# Fitting a nanobody to the strands of a putative Hsp20

A site built largely from β-strands poses a mixed chemical problem. Nonpolar side chains offer surfaces to cover, while backbone groups and charged side chains give up water only at a cost, which a binder must repay with well-placed partners. Our target, a putative Hsp20 from Halobacteriales, presents such a site, with strands flanked by short helical stretches.

Target sequence, possibly one domain of the protein: MSSSVGESVLKRVLDGVGRFAGRAQERRPLATDLLESDDAYLVVFDAPDASAGDVQVRFSERSVHVRIDRTREHREGFEMRFPGRGLSLDGSVTLPAEATVDPDTASASLTTEGTLEVELPKVEDPDDGPIRISTDEGETADDETAEDTSVETDEKTTDDVDEF

Starting nanobody: EVQLVESGGGLVQPGGSLRLSCVGSGRTFIAYTIGWYRQAPGQEPEFLARINSLQYAKYADSVKGRFTISRDLAKSTVYLQMDYLKPEDTAVYYCNAYDKRRGEEAWGQGTQVTVSS

Predicted starting complex, target first:
């Protein structure tokens, strides 16, 4: 019934299926949650078996992008038969259209639970009222002040209104 | 927990270039925003540039256009490329790491940059 030929074929099939499964995992985006508080957005990515050196995070075009390049630990005395885990994983989340965030103050954290958390603080809205009547001048002080107090993207009209 | 080691300082002629490296250690390096500062004798420390783990960079006006900060998370390294150096750039250059979530800050030992003919 079972022969060494049948056993050898099974080993090749398992190895092949494993490599296929790993590549399939690599094509699927990492699972994510997007959370929102009064002051920030929080993006949570699955980051299984990743260390800090395996992870790259980038924010561009209103999206958080994550890349994980992990490796398999060598296990002395064990032989790989089904290499089913993907090694190069990625994911991204595009923030809602209304989101206004300050990427300079953003941070990333790799949790012990195997997730990557990316926090993006909201930019304090440029005054919901008229465009310039607010505090746009705060940005001329220092870089630190510009980080904290202003949104320069909304200067559709002149800010420097010394009208009265 | 995080320790920083700067390298790449030295003597360079005016108009020349140098690339400083700041290598971090510790498993939480990803959480840090890394910055470069310099201090010349008799002067207050000066902020130059910073970059967070999302690759967002910010520069002081005094060096914008001449200095470029970059970050390689996989190597736990942040670089400061300094071009068109002037004698006024002579100073000790320090790397700084700041983690807002943990309230932690660390400084490197400094590396001397001297711009002179």
């Amino acid at each position: 019934m079972s022969s060494s030929v049948g056993e050898s074929v099974l080993k090749r099939v398992l190895d092949g299926v494993g490599r296929f499964a790993g590549r399939a995992q690599e094509r699927r985006p990492l699972a994510t949650d997007l959370l929102e508080s009064d002051d920030a957005y929080l993006v949570v990515f699955d980051a299984p078996d990743a260390s800090a050196g395996d992870v790259q995070v980038r924010f561009s075009e209103r999206s958080v992008h994550v890349r994980i390049d992990r490796t398999r630990e060598h296990r002395e005395g064990f032989e790989m038969r089904f290499p089913g885990r993907g090694l190069s994983l990625d994911g991204s989340v595009t923030l809602p259209a209304e989101a206004t965030v300050d990427p300079d103050t953003a941070s990333a954290s790799l949790t012990t639970e195997g997730t990557l958390e990316v926090e993006l603080p909201k930019v304090e809205d440029p005054d919901d009222g008229p465009i310039r009547i607010s505090t746009d001048e705060g940005e001329t002080a220092d870089d630190e002040t510009a980080e904290d107090t202003s949104v320069e993207t909304d200067e559709k009209t002149t800010d420097d209104v010394d009208e009265f | 927990e995080v320790q920083l080691v700067e390298s790449g300082g030295g003597l360079v002629q005016p108009g020349g270039s140098l690339r400083l490296s700041c290598v971090g250690s510790g498993r939480t390096f990803i959480a840090y925003t890394i910055g470069w500062y310099r201090q010349a004798p008799g002067q207050e420390p000066e902020f130059l540039a910073r970059i967070n783990s999302l690759q967002y960079a910010k520069y002081a006006d005094s060096v914008k256009g001449r200095f470029t900060i970059s970050r390689d998370l996989a190597k736990s390294t942040v670089y400061l490329q300094m071009d068109y150096l002037k004698p006024e750039d002579t100073a000790v250059y320090y790397c700084n790491a700041y983690d807002k979530r943990r309230g932690e800050e660390a400084w490197g030992q400094g590396t001397q940059v001297t711009v002179s003919s």

Numbering runs sequentially along each chain and follows no antibody scheme. Every structure and outcome here is a computed prediction, and none comes from an experiment.

At the start, the binder's CDR1 loop rests Ile30 against target Val55 and Ala108. Its CDR2 reaches the stretch around target Asp104 and the neighbouring strands, and in CDR3, Arg101 forms salt bridges with target Glu117 and Glu119. Each round edits the working design, meaning the best so far, and is compared with it.

## Round 1

Changing leucine 54 to serine in CDR2 brings a large predicted loss. The leucine lies against target Val57, Phe59, Ala106, Ser107 and Val118, a mostly nonpolar patch. With serine, no reliable binding pose emerges. A small hydroxyl side chain is probably a poor cover for this surface, so leucine stays.

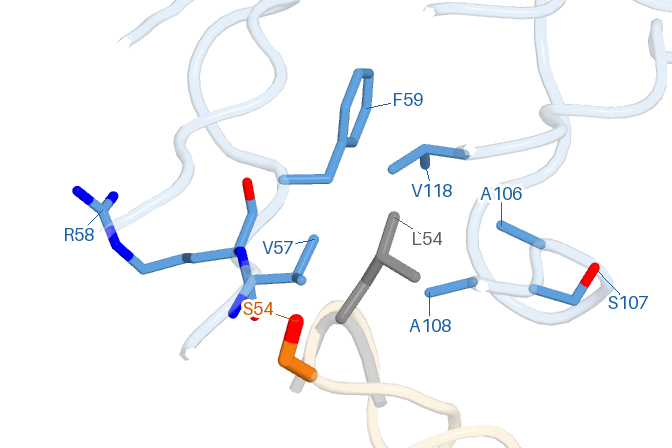
Leucine 54 to serine, overlaid on the earlier pose near target Val57, Phe59 and Val118, with the old side chain gray, the new one orange and the target blue. These views use one predicted model apiece and draw its polar contacts as dashes; the text goes by what most predictions agree on, which may be fewer bonds.

## Round 2

Arginine 50 to lysine, together with asparagine 52 to serine, ranks far worse. Binder Arg50 forms a salt bridge with target Asp104, and binder Asn52 hydrogen-bonds to the backbone of target Pro103, Asp104 and Ala106. The variant cannot be placed with confidence. Keeping charge and polarity is apparently not enough, although we cannot tell which edit does the harm.

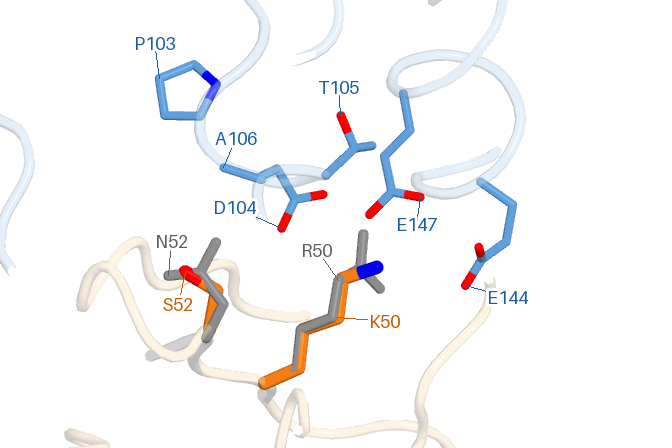
Arginine 50 to lysine and asparagine 52 to serine, overlaid near target Pro103, Asp104 and Ala106.

## Round 3

This round takes arginine 50 to phenylalanine, glutamine 55 to arginine and tyrosine 56 to arginine, and it scores far below the working design. Besides the Arg50 salt bridge, it gives up Tyr56, which lies against target Pro103 and Asp104, and Gln55, which only grazes target Val57. No dependable pose remains. The new arginines do not appear to make up for the old one, but the edits cannot be judged separately.

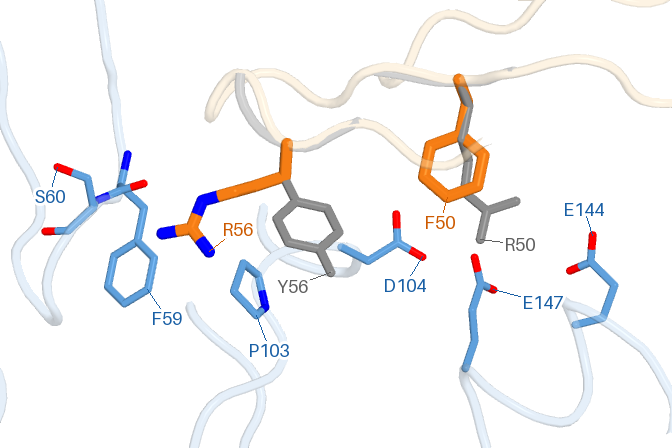
Tyrosine 56 to arginine and arginine 50 to phenylalanine, overlaid near target Phe59, Pro103 and Asp104.

## Round 4

Isoleucine 30 to leucine is expected to enhance affinity. Isoleucine touches target Val55 and Ala108, whereas leucine, in a shifted pose, touches Ala108 and Ser109. The side chains are equal in size, but leucine branches farther from the backbone, which may fit this strand more easily. Leu30 enters the working design.

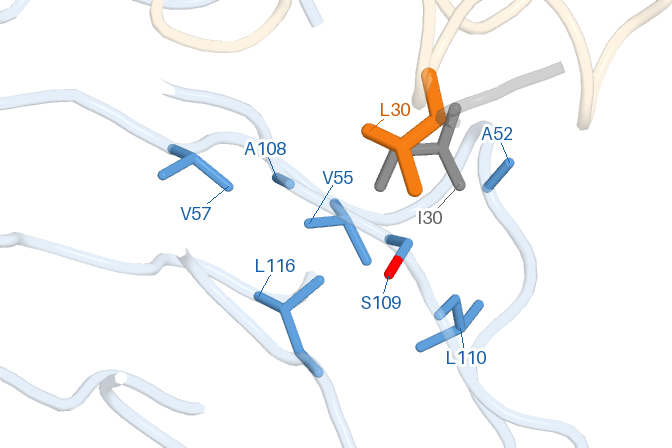
Isoleucine 30 to leucine among target Val55, Ala108 and Ser109.

## Round 5

With arginine 101 to histidine, the design ranks about the same. In the current pose the arginine hydrogen-bonds to target Ser109, while histidine only brushes target Glu119. The binder shifts and its Ser53 settles against target Ser107, perhaps offsetting the lost bond. Arginine seems replaceable here, but without a gain it stays.

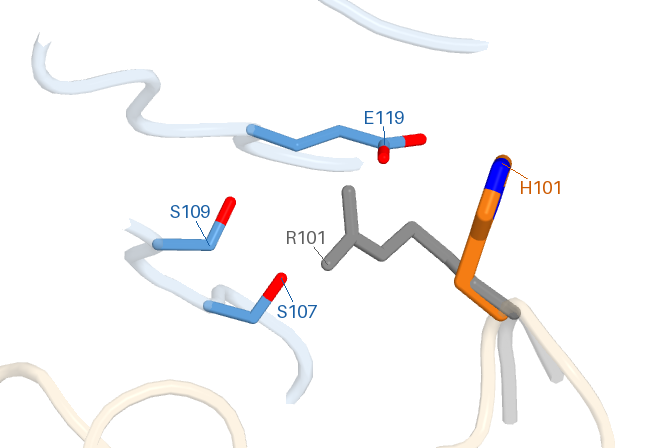
Arginine 101 to histidine beside target Ser107, Ser109 and Glu119.

## Round 6

Asparagine 52 to glycine gives a large predicted loss. Glycine has no side chain to bond with the backbone of target Pro103, Asp104 and Ala106, and the binder finds no convincing pose. Unlike round 2, this edit isolates position 52. An amide can both donate and accept hydrogen bonds, which plausibly makes asparagine a good partner for exposed backbone.

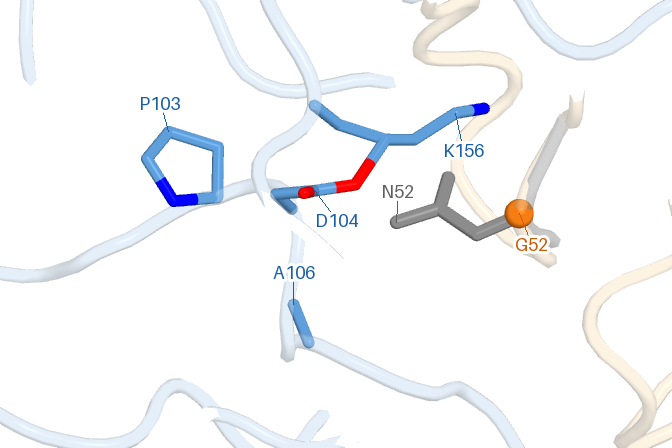
Asparagine 52 to glycine, overlaid near target Pro103, Asp104 and Ala106.

## Round 7

Threonine 28 to aspartate, paired with arginine 102 to threonine, scores above the working design. Neither position touches the target consistently, before or after. The pose moves and binder Lys100 comes to rest on target Thr105, but the contacts do not show why the pair helps or which edit matters. Both are carried forward.

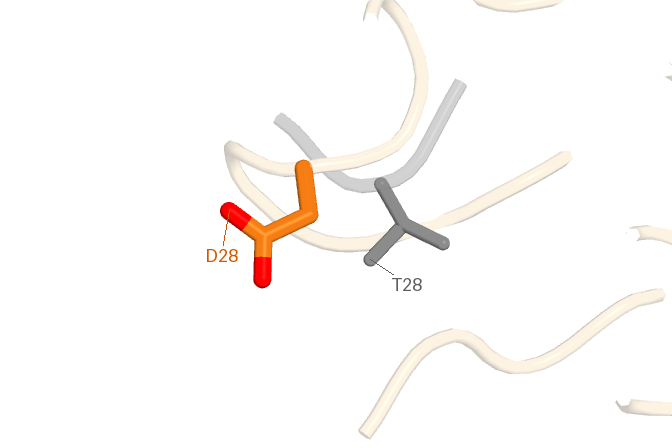
Threonine 28 to aspartate, with no target residue near enough to draw.

## Round 8

Leucine 30 to proline and serine 53 to alanine together are expected to reduce affinity. Leu30 now touches target Ala52, Ala108 and Ser109, and proline keeps only Ala52. Binder Ser53 sits against target Ala108 and hydrogen-bonds to its backbone, while alanine merely skims it and target Val57. As the pose shifts, binder Asn52 also loses its bond to target Ala106. Either edit could be loosening the hold on this strand, and neither is kept.

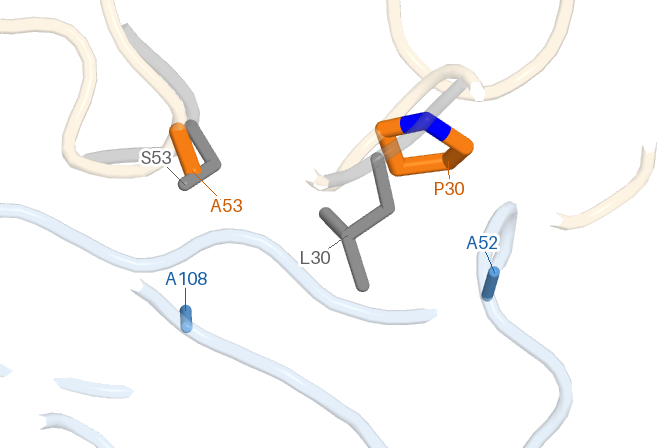
Leucine 30 to proline and serine 53 to alanine near target Ala52 and Ala108, with the old binder overlaid on the new pose.

## Round 9

The variant taking asparagine 52 to valine ranks far worse. Valine is close to asparagine in size, but its side chain cannot hydrogen-bond to the target backbone at Pro103, Asp104 and Ala106. No trustworthy pose is found. Read alongside glycine, this suggests that filling the space does not replace the amide.

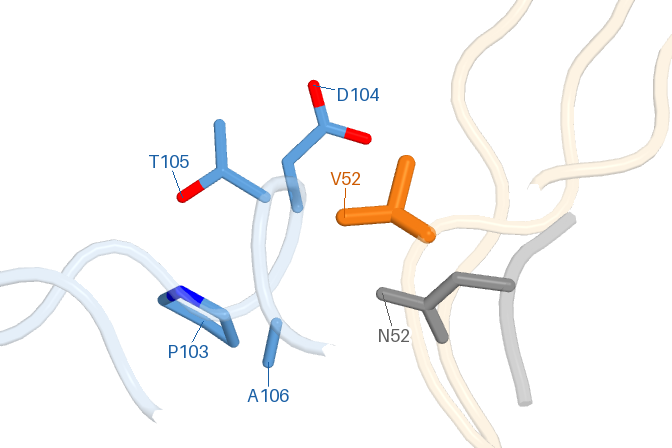
Asparagine 52 to valine, overlaid near target Pro103, Asp104 and Ala106.

## Round 10

A large predicted loss follows from leucine 30 to serine. In place of leucine's packing against target Ala52, Ala108 and Ser109, serine makes only a glancing contact with Ala52. Other loops suffer too: binder Leu54 leaves target Val57, and Arg101 loses its bond to target Ser109. A sizeable nonpolar residue at position 30 may help seat the whole binder.

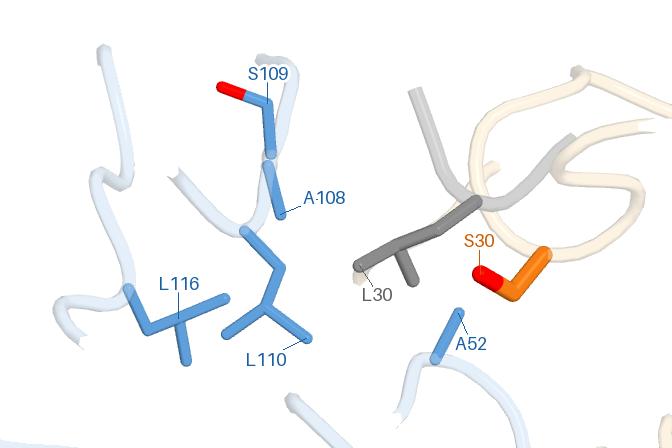
Leucine 30 to serine near target Ala52, Ala108 and Ser109.

## Round 11

Lysine 100 to proline in CDR3 is a predicted gain. Lysine leans on target Thr105, while proline, after a shift in pose, rests on Ser107. That target serine also gains a hydrogen bond from the backbone of binder Ala31 and contact with binder Arg101. Proline restricts backbone motion and may hold the loop in a shape that suits the strand. The working design takes Pro100.

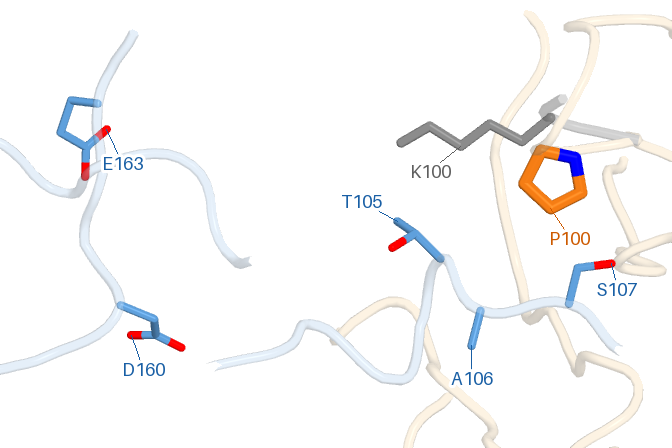
Lysine 100 to proline beside target Thr105, Ala106 and Ser107.

## Round 12

Phenylalanine 29 to leucine leaves predicted affinity essentially unchanged. Neither side chain has a lasting contact with the target. The pose adjusts, bringing binder Asp28 against target Ala52 and binder Ser53 against target Ser107, while the Ala31 backbone bond disappears. These indirect changes may cancel, and Phe29 stays.

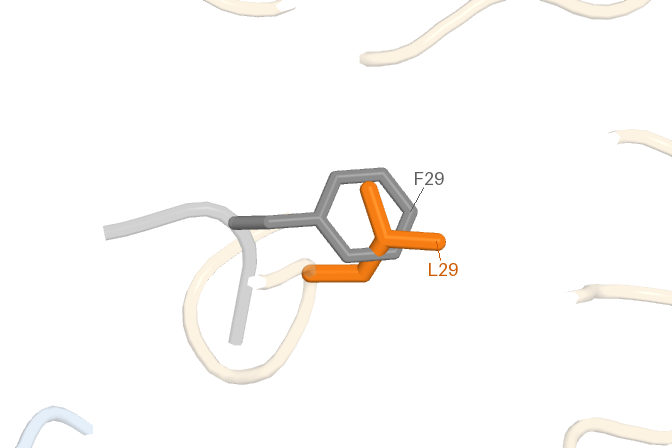
Phenylalanine 29 to leucine, with no target residue within drawing range.

## Round 13

Leucine 30 to methionine, alanine 57 to isoleucine and aspartate 99 to asparagine together rank better. Leucine at this stage touches target Ala108, Ser109 and Leu110, and methionine reaches Ala52, Val55, Ala108 and Leu110. Binder positions 57 and 99 make no regular contact in either form.

In the shifted pose, binder Asp28 gains a hydrogen bond to target Ser109. Binder Arg101 loses its contacts with target Ser107 and Ser109, and binder Lys58 leaves target Asp104. Methionine's long, flexible chain may suit the nonpolar surface, but the credit belongs to the set, and all three edits are carried forward.

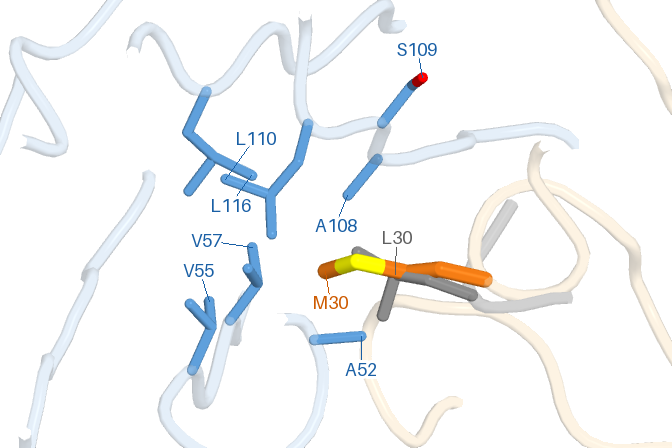
Leucine 30 to methionine among target Ala52, Val55, Ala108 and Leu110.

## Round 14

Asparagine 52 to tyrosine scores far below the working design. The backbone bonds to target Pro103, Asp104 and Ala106 give way to a ring lying against Asp104. The binder moves, breaking the Arg50 salt bridge and pulling Ser53 off target Ala108. New packing, of binder Met30 on target Ser109 and binder Leu73 on target Ala52, does not compensate. Like glycine and valine, tyrosine seems unable to reproduce the amide's bonding.

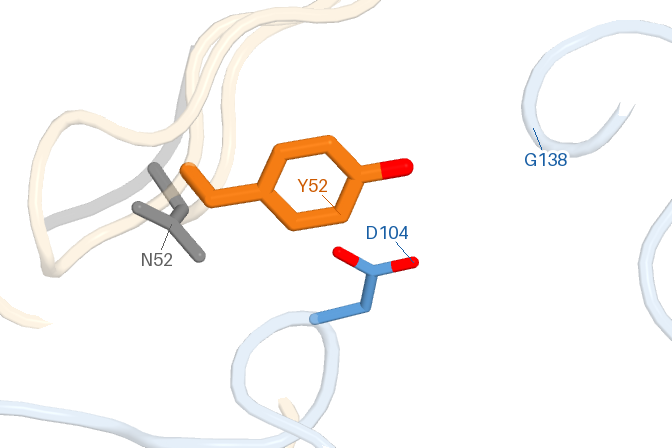
Asparagine 52 to tyrosine near target Asp104, with the old binder overlaid on the new pose.

## Round 15

Leucine 54 to aspartate is expected to reduce affinity sharply. The leucine covers target Val57, Ala106, Ser107 and Val118, and with aspartate the pose becomes uncertain. Burying a carboxylate without a partner is costly. Together with serine in round 1, this points to a need for nonpolar character.

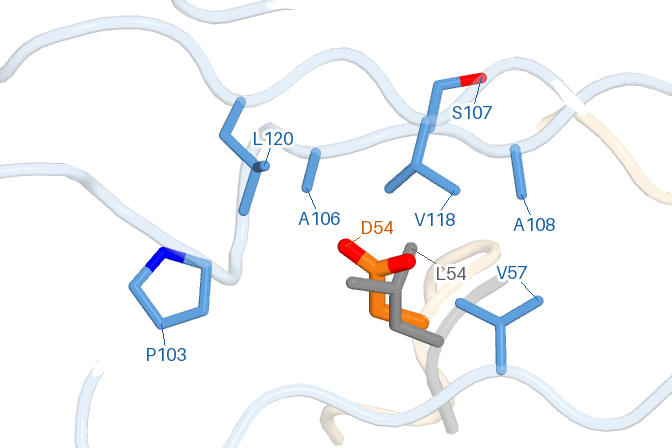
Leucine 54 to aspartate, overlaid near target Val57, Ala106 and Val118.

## Round 16

Leucine 54 to valine scores level with the working design. Valine keeps target Val57 and Ala106, and exchanges Ser107 and Val118 for Arg58 and Phe59. In the shifted pose, binder Gln55 bonds to the backbone of target Val57, Met30 reaches target Leu116 and Arg101 meets target Ser107, while Asn52 loses its bond to target Ala106. The patch appears to care more about hydrophobicity than exact shape. Leucine is retained.

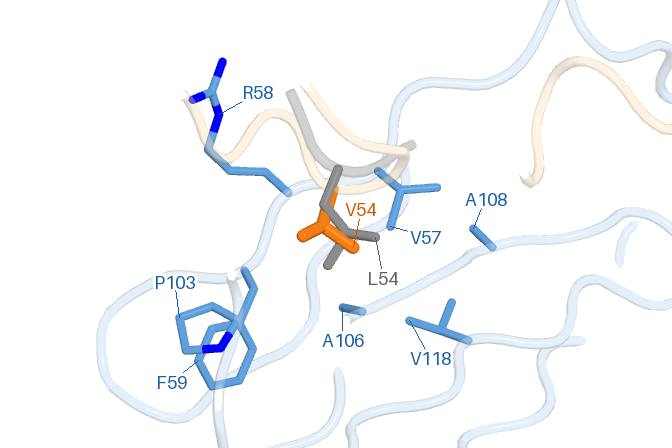
Leucine 54 to valine among target Val57, Arg58, Phe59 and Ala106.

## Round 17

Combining aspartate 28 to phenylalanine with arginine 50 to glycine produces a large predicted loss. The Asp28 hydrogen bond to target Ser109 becomes a faint touch on Leu110, and the Arg50 salt bridge to target Asp104 vanishes. Binder Met30, Ala31 and Leu54 find new packing, but Met30 leaves target Val55, Leu54 leaves target Ser107, and Asn52 loses its bond to target Ala106. The added packing seems a poor trade for the polar links, though neither edit is tested alone.

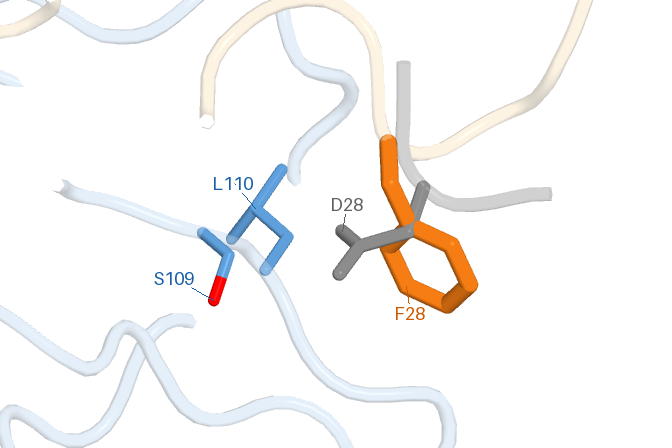
Aspartate 28 to phenylalanine beside target Ser109 and Leu110.

## Round 18

Glutamine 55 to glycine with arginine 101 to proline ranks far worse. Binder Gln55 only lightly touches target Val57 and Arg58, while Arg101 now forms salt bridges with target Glu117 and Glu119. The variant has no well-defined pose. Losing those bridges may matter, but histidine was tolerated at position 101 in an earlier design, so altered loop geometry from proline or glycine is also plausible.

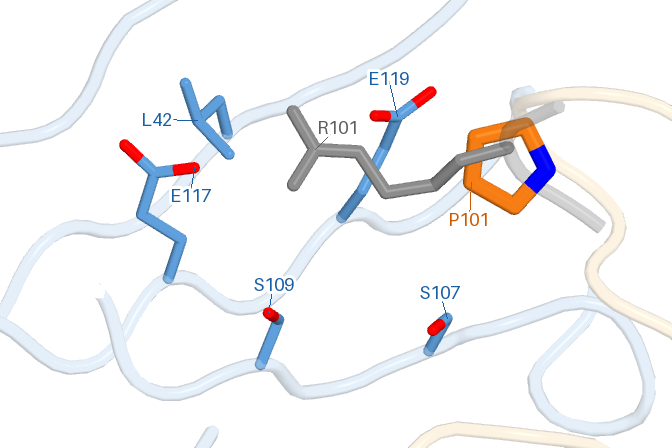
Arginine 101 to proline, overlaid near target Glu117 and Glu119.

## The resulting design

The best design overall is the one from round 13. It carries Asp28, Met30, Ile57, Asn99, Pro100 and Thr102, ranks far better than the start, and has a confidently predicted interface.

Final sequence: EVQLVESGGGLVQPGGSLRLSCVGSGRDFMAYTIGWYRQAPGQEPEFLARINSLQYIKYADSVKGRFTISRDLAKSTVYLQMDYLKPEDTAVYYCNAYNPRTGEEAWGQGTQVTVSS

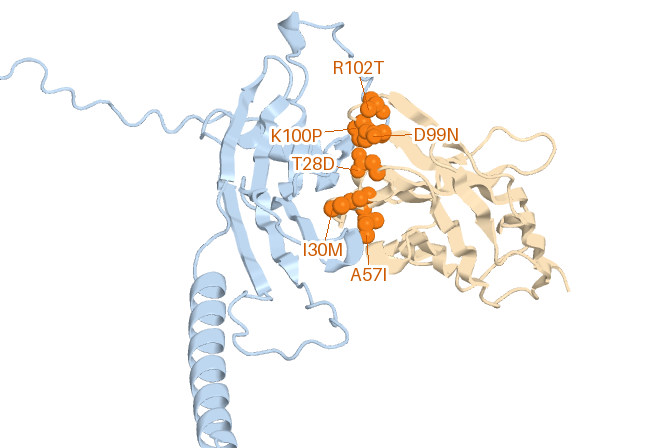
The whole final complex, with the target pale blue, the binder pale orange and side chains that differ from the start as orange spheres.

## What this target wants from a binder

The predictions favor an interface centred on CDR2. Binder position 52 calls for asparagine, bonding to the target backbone at Pro103, Asp104 and Ala106. Position 54 needs a nonpolar side chain, leucine or valine, against the patch around target Val57. Arg50, paired with target Asp104, is worth keeping, as are Ser53 on the target Ala108 backbone and Tyr56 on target Pro103, although these were only changed in combinations.

In CDR1, the predictions favor a long nonpolar residue at position 30, leucine or methionine, near target Ala108 and Leu110. Binder Asp28 and the Ala31 backbone add hydrogen bonds to target Ser109 and Ser107. In CDR3, proline is preferred to lysine at position 100, and Arg101 complements target Glu117 and Glu119, though it may not be essential.

The predictions argue against small polar or charged residues at binder position 54, serine at 30, and any tested replacement for Asn52. Proline at 30 or 101 also deserves caution, since each appeared only in a pair of edits that ranked worse.